Fitting an antibody to a helix and loop on a nucleotidyltransferase domain

The chemical problem at this site was that acidic side chains, exposed backbone and greasy residues lay close together, so a binder had to cover the nonpolar patches without stranding polar groups. The target was a polymerase beta nucleotidyltransferase domain-containing protein from Candidatus Taylorbacteria, and the binder was an antibody Fv. All structures and outcomes here came from computational prediction, and real binding may differ.

Target: MEIEEVKKEVVKILKDELPRGYAAFFFGSRVTGTASERADLDVGIEQDNGKVIPFEIMSKIKGGIESLPTLFTIDVVDFSTLSDDFKKVAKQTIETIICV

Starting Fv: VH: DVQLQESGPSLVKPSQTLSLTCSVTGDSVTSRGWSWIRKFPGNRLEYMGYVYYSDRTYYNPSLKSRISITRDTSKNQYYLDLNSVTTEDTATYYCANAATRYWGQGTLVTVSA VL: DIVLTQSPATLSVTPGNSVSLSCRASQSVGSSLHWYQQKSHESPRLLIKAISTRMSGIPSRFSGSGSGTDFTLSINSVETEDFGMYFCQQQKNFLPTFGGGTKLEIK

The two are predicted to dock like this:
């Protein structure tokens, strides 16, 4: 699967599995335009309340991603677990998937 | 560590249904997609299809009327059923995850009268 | 279907020499081209993903290169444990396909 097809499938999984009150976005080198063709696809997720995402929700999202017939690396990150400094840098350039 | 193990008959008669089981350990059968792949005599590999974490399936069009891939979450297993087999279905059958990162040992199935 | 053609079908080599295995695709597969090794009585083992990314634990004598439709697996200084079958695989779409394989055997 080419990266744009992978992104479309990831968007479908996120919209199917995330309840109301969640935001999701692509971030990292593929959004800033510095990625090689082999770079990871980075997906950020957060709740509007700032709490850690329930294990069951993260497991379903990772399970959906692991159902794709691709060896392309897709990293899913719960932004509530990241430092404030990292969040500031990462959120300077994002591709929004789901708004709160 | 994910481990996959095929089981089932080694000999099936033409026109019957070939039925195989893959036992999954070290992971839940619901935590990712799972596939069946076969290797024919002469070393040709064929991706047969897979089942999604959500139980949706995708089948190789060459097999679409004969193949079924199903799961049993309580046993942590998934299955291959291939209907109306012929001698041309003689192959080593592998279970694997959908992306083919993890493979079982393979099981030889011979279709013969 | 995307057809992958591997050549040669059989490659005889003396240990210590270097070899290159070819994989050609019927259409562009982007970076979704992978290499597997299968030794006798074993399952396939992923060596290299995405043209050139070696998997953890794979010796550095293995390398991959290529682009578009034309890809190469190189083995520098072949060791006796390297003999067996080598397959390329594409994952450009929802149906992975494999090449016909190259048998690497002792000369």
């Amino acid at each position: 699967m080419e990266i744009e097809e992978v992104k479309k499938e990831v968007v479908k999984i996120l919209k199917d599995e995330l309840p109301r009150g969640y935001a999701a976005f692509f971030f990292g080198s593929r959004v800033t335009g510095t990625a090689s063709e082999r770079a990871d696809l980075d997906v950020g997720i957060e709740q509007d309340n700032g709490k850690v995402i329930p294990f069951e929700i993260m497991s379903k999202i990772k399970g959906g991603i692991e159902s794709l017939p691709t060896l392309f690396t897709i990293d899913v990150v719960d932004f509530s677990t990241l430092s404030d400094d990292f969040k500031k840098v990462a959120k300077q350039t994002i591709e929004t998937i789901i708004c709160v | 560590d994910v481990q996959l193990q095929e089981s089932g008959p080694s000999l099936v008669k033409p026109s019957q249904t070939l039925s195989l089981t893959c036992s999954v350990t070290g992971d839940s059968v619901t935590s990712r997609g799972w596939s069946w792949i076969r290797k024919f005599p002469g070393n040709r590999l064929e991706y047969m299809g897979y089942v999604y974490y959500s139980d949706r399936t995708y089948y190789n069009p060459s097999l679409k009327s004969r193949i079924s891939i199903t799961r049993d979450t309580s046993k942590n297993q998934y299955y291959l059923d291939l209907n109306s087999v012929t001698t041309e279905d003689t192959a080593t059958y592998y279970c694997a995850n959908a992306a083919t990162r993890y493979w079982g040992q393979g099981t030889l199935v011979t279709v013969s009268a | 279907d995307i057809v992958l053609t591997q050549s040669p079908a059989t490659l005889s080599v003396t240990p210590g020499n270097s070899v290159s295995l070819s994989c050609r695709a019927s259409q562009s597969v982007g970076s979704s081209l992978h290499w597997y090794q299968q030794k006798s009585h074993e399952s396939p083992r992923l060596l290299i993903k995405a043209i050139s990314t070696r998997m953890s634990g794979i010796p550095s004598r293995f390398s991959g290169s290529g682009s578009g439709t034309d890809f190469t697996l190189s083995i520098n200084s072949v060791e006796t444990e390297d003999f067996g079958m080598y397959f390329c695989q594409q994952q450009k779409n929802f149906l992975p396909t494999f090449g016909g394989g190259t048998k690497l055997e002792i000369k």

Antibody residues are marked HC (heavy chain) or LC (light chain) and numbered sequentially along each chain. Unmarked residues belong to the target.

The first mutant, HC R56→K + LC S31→K + LC N93→G, was predicted to be helpful. LC position 31 traded a faint contact with E37 for faint ones with E2 and F72, while the other two positions changed little. Hydrogen bonds to R38 and T73 disappeared, so the contacts offered no clear explanation. This became the current lead.

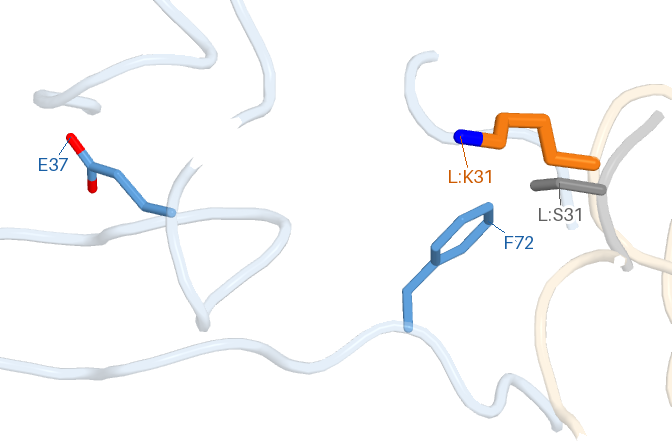
LC S31→K near target E37 and F72, with the old side chain gray, the new one orange and target residues blue. Only one of the repeated predictions is pictured each time, with dashes for its possible hydrogen bonds; the text goes by what most predictions agree on, which may be fewer bonds.

HC Y50→V + HC A98→S was expected to hurt. The serine added hydrogen bonds to the backbone of E66, S67 and L68, but the valine lost the tyrosine's contact with P69. That loss may have outweighed the new bonds in this background.

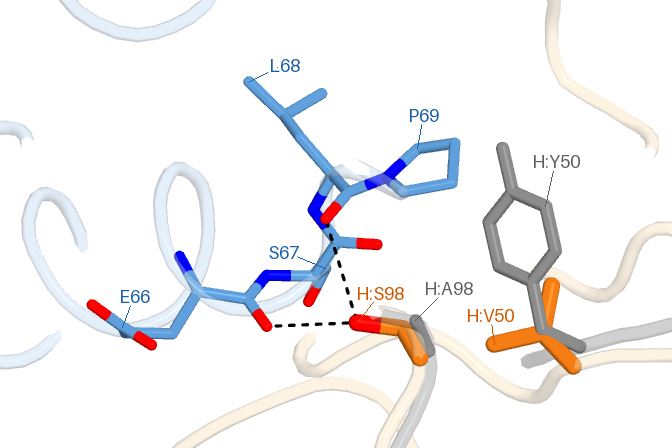
HC A98→S and HC Y50→V with target E66, S67, L68 and P69.

For HC G33→K + HC Y53→R, the prediction was very harmful, with no reliable binding arrangement. The glycine's backbone had bonded to E66 and S67, while the tyrosine had bonded to E17 and lain against K60, G63 and G64. Crowding at the glycine or loss of the ring could have been responsible.

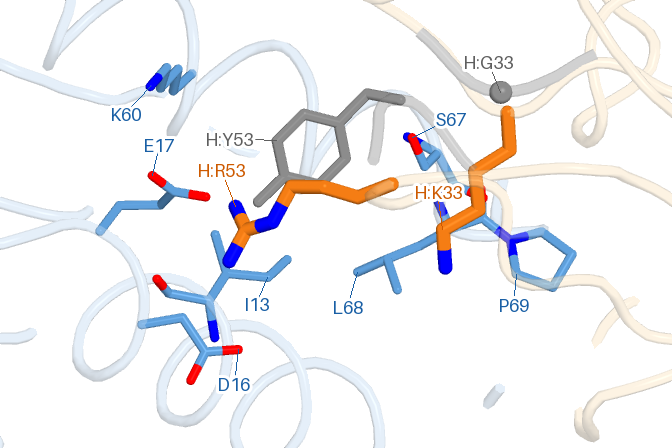
HC Y53→R and HC G33→K, laid onto the earlier design's pose, near target E17, K60 and S67.

HC S54→L + HC A98→S was expected to help. The leucine only brushed D16, but the serine in CDR-H3 hydrogen-bonded to the backbone of S67 and L68, which an alanine side chain cannot do. HC Y53 also reached I13, although HC G33 lost its bonds. Both substitutions were carried into the current lead.

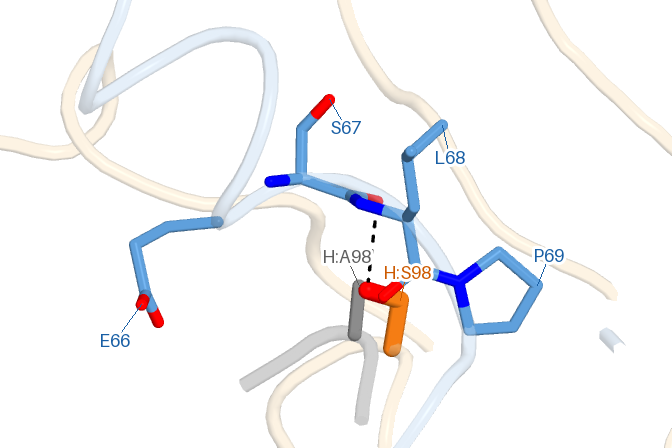
HC A98→S beside target E66, S67, L68 and P69.

Next came HC Y53→L + LC K31→Q + LC G93→I, predicted to be very harmful. No dependable complex emerged. Leucine lacked the hydroxyl that had suited E17, and the LC substitutions may have disturbed backbone bonds to E2 and M1.

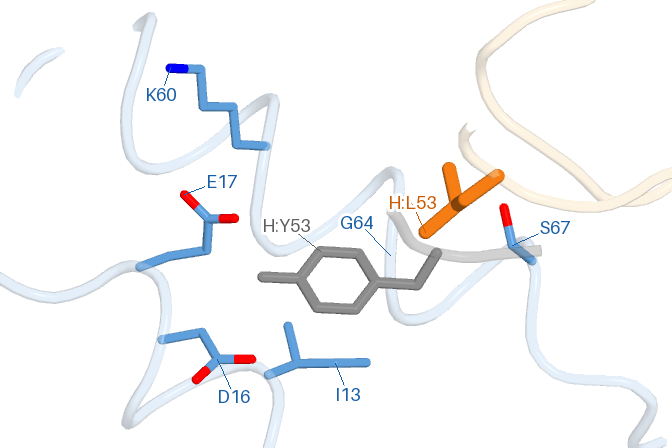
HC Y53→L among target I13, D16, E17 and G64.

LC K31→S + LC Q91→M + LC F94→H was predicted to be harmless, with no real gain. The serine lost the bond to E2. The methionine kept the backbone bond to M1 and lay against T70 and L71, though it no longer bonded to L71. The histidine covered M1 as phenylalanine had. The current lead stayed.

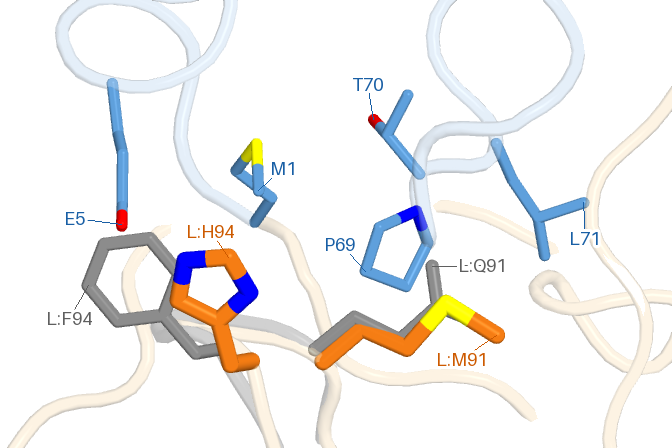
LC Q91→M and LC F94→H with target M1, P69, T70 and L71.

HC G33→Y + HC Y52→F + LC S32→E was expected to hurt badly, and its placement was uncertain. LC S32 had hydrogen-bonded to E2, so glutamate there plausibly set like charges together. The mutant also added bulk near E66 and removed the hydroxyl from a ring resting against S67.

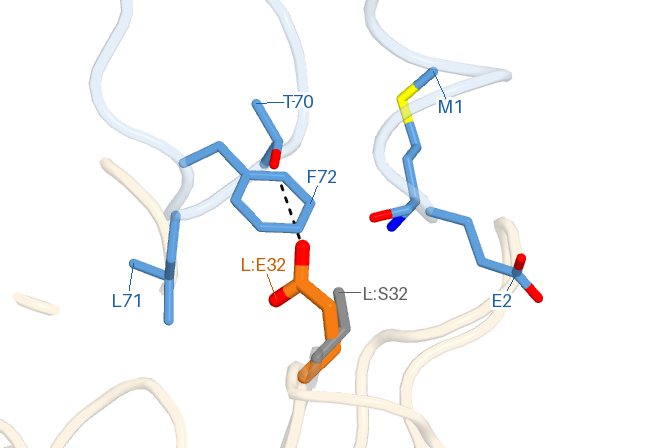
LC S32→E near target M1, E2 and F72.

With LC S32→V + LC K49→H + LC K92→N, the expected harm was large. Valine touched E2 and F72 but made none of the serine's hydrogen bonds. Histidine merely grazed L71, where lysine had bonded to the L71 backbone and T73, and asparagine lost a backbone bond to E2. Nonpolar contact apparently could not replace this polar network.

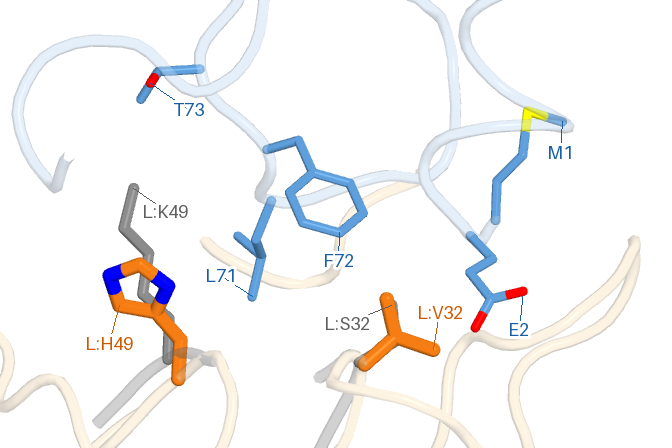
LC S32→V and LC K49→H with target E2, L71, F72 and T73.

HC L54→G + HC T100→P + LC Q91→M was predicted to be very harmful. Glycine gave up a faint D16 contact, and methionine lay along P69 to L71. Beside the proline, HC S98 lost its L68 bond and HC A99 left P69 and T70. Since the methionine had been tolerated earlier, a distorted CDR-H3 was a plausible cause.

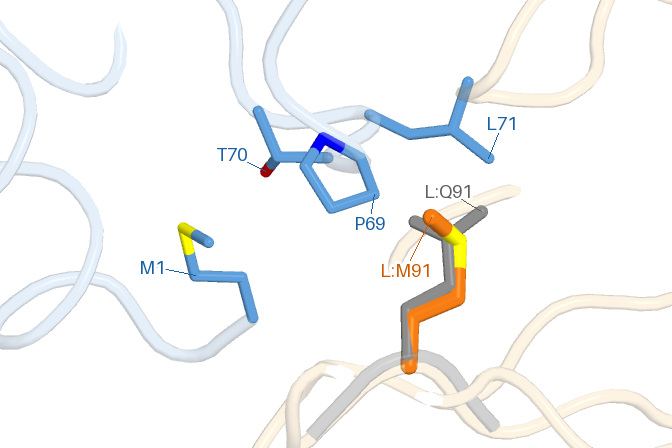
LC Q91→M beside target M1, P69, T70 and L71.

HC Y52→W + LC K92→R + LC G93→L was expected to hurt. Tryptophan spread onto I13, G64 and L68, and arginine formed a salt bridge with E5. However, HC Y53 lost packing against I13 and E17, HC S98 lost its L68 bond, and the leucine lacked the glycine's bond to M1. The new contacts seemed to displace existing ones.

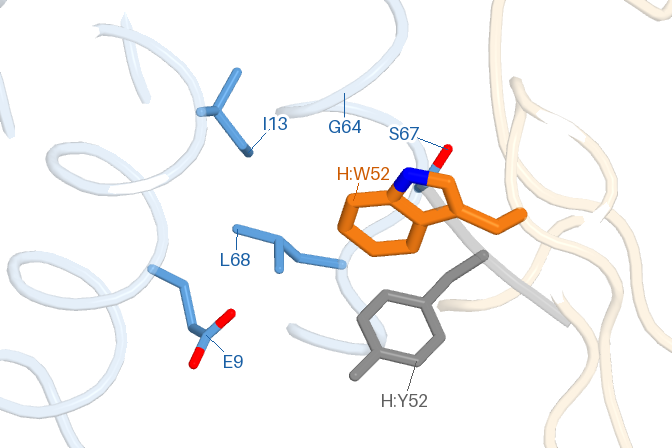
HC Y52→W with target I13, G64, S67 and L68.

The prediction for HC Y50→V + HC T100→A was harmful. HC position 100 had no lasting target contact either way. P69 lost the tyrosine, along with HC A99 and LC P96, and gained only LC F94.

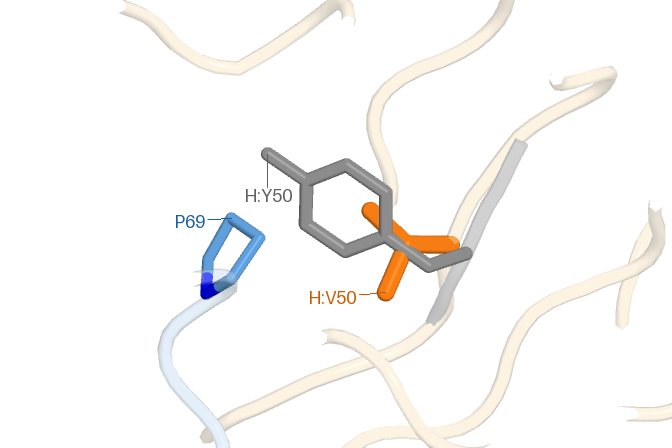
HC Y50→V near target P69.

HC Y50→V + HC Y58→H + LC P96→S was predicted to be helpful. None of the new residues held a contact with the target. HC position 50 and LC position 96 both let go of P69, while LC F94 moved against it and HC A99 stayed. The contacts did not explain the gain, but they showed that HC Y50 was dispensable in this setting. All three entered the current lead.

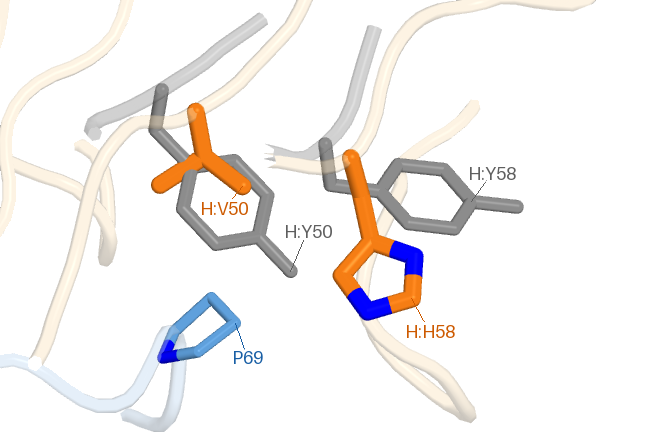
HC Y50→V and HC Y58→H near target P69.

HC A99→S + LC G93→Y came out as harmless in the prediction, leaving the current lead in place. Serine kept T70 and L71 but lost P69. Tyrosine exchanged the backbone bond to M1 for contact with E5, so LC position 93 did not strictly need glycine.

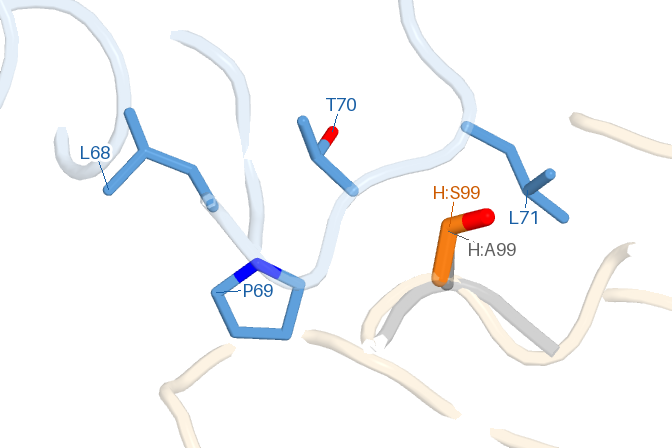
HC A99→S beside target P69, T70 and L71.

HC Y53→G + LC G30→K was expected to hurt. Glycine preserved the backbone bond to S67 but lost the ring's contacts with I13 and G64 and the hydrogen bonds to D16 and E17. The lysine's closer contact with E2 apparently did not compensate.

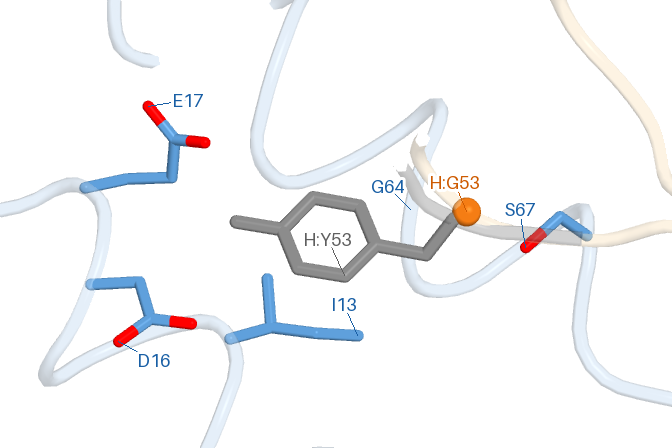
HC Y53→G with target I13, D16, E17, G64 and S67.

HC A99→P + LC Q91→M + LC F94→H was predicted to be very harmful and gave no trustworthy complex. The alanine had nestled against P69, T70 and L71. Both LC substitutions had been tolerated in an earlier background, which cast suspicion on the rigid proline.

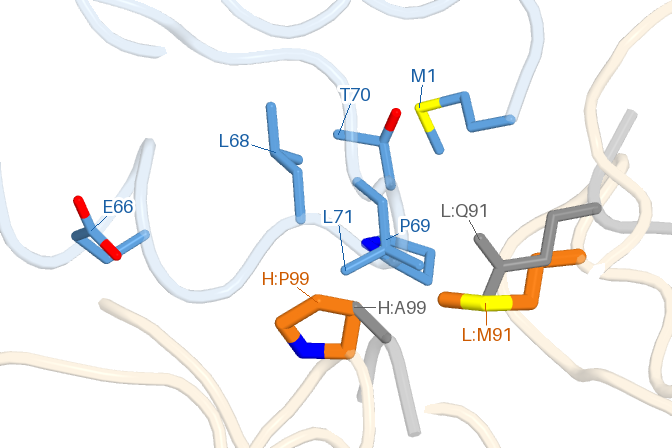
HC A99→P and LC Q91→M with target M1, P69, T70 and L71.

HC R101→I + LC F94→E was expected to hurt severely, again without a reliable placement. The arginine had only skimmed L71, whereas the phenylalanine had covered M1, E9 and P69. Putting an acid beside E9 and those nonpolar residues was the likelier problem.

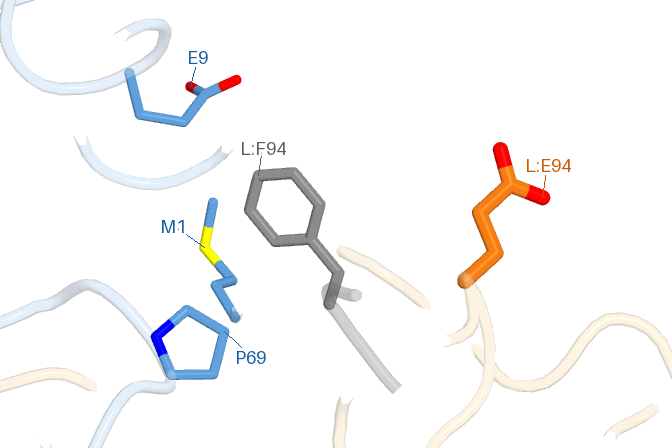
LC F94→E, laid onto the earlier design's pose, near target M1, E9 and P69.

The best design overall carried HC Y50→V + HC S54→L + HC R56→K + HC Y58→H + HC A98→S + LC S31→K + LC N93→G + LC P96→S. It was predicted to be far better than the start, with a confidently modelled interface.

Final Fv: VH: DVQLQESGPSLVKPSQTLSLTCSVTGDSVTSRGWSWIRKFPGNRLEYMGVVYYLDKTHYNPSLKSRISITRDTSKNQYYLDLNSVTTEDTATYYCANSATRYWGQGTLVTVSA VL: DIVLTQSPATLSVTPGNSVSLSCRASQSVGKSLHWYQQKSHESPRLLIKAISTRMSGIPSRFSGSGSGTDFTLSINSVETEDFGMYFCQQQKGFLSTFGGGTKLEIK

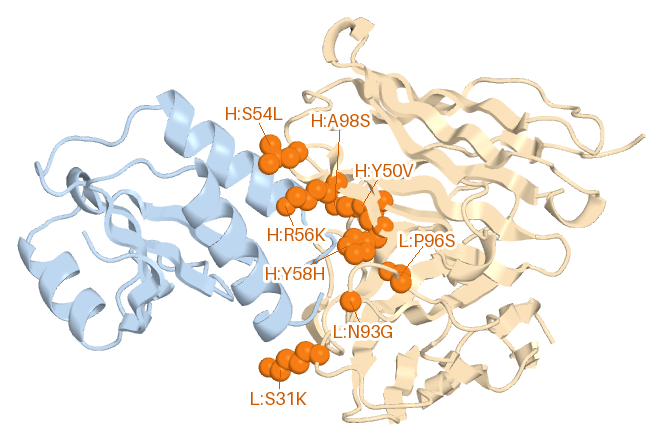
The final complex, with the target pale blue, the binder pale orange and side chains that differ from the start as orange spheres.

Since substitutions always came in groups, the preferences at single positions remained inferences. Against the target's helices, the predictions favored tyrosine at HC 53, with its ring on I13 and G64 and hydrogen bonds to D16 and E17, alongside HC Y52 on S67 and L68 and HC R32 paired with E66. Along S67 to L71 they favored small residues: serine at HC 98 to bond to exposed backbone, and alanine or serine at HC 99. LC H34, LC L46 and LC K49 surrounded L71, with the lysine also bonding to its backbone. At the target's N-terminus, the predictions favored hydrogen bonds to M1 and E2 from LC S32 and the backbone of LC 91 to 93, plus a ring at LC 94. They disfavored mutants with acids facing E2 or E9, bulk at HC 33, proline at HC 99 or 100, or any tested replacement of HC Y53.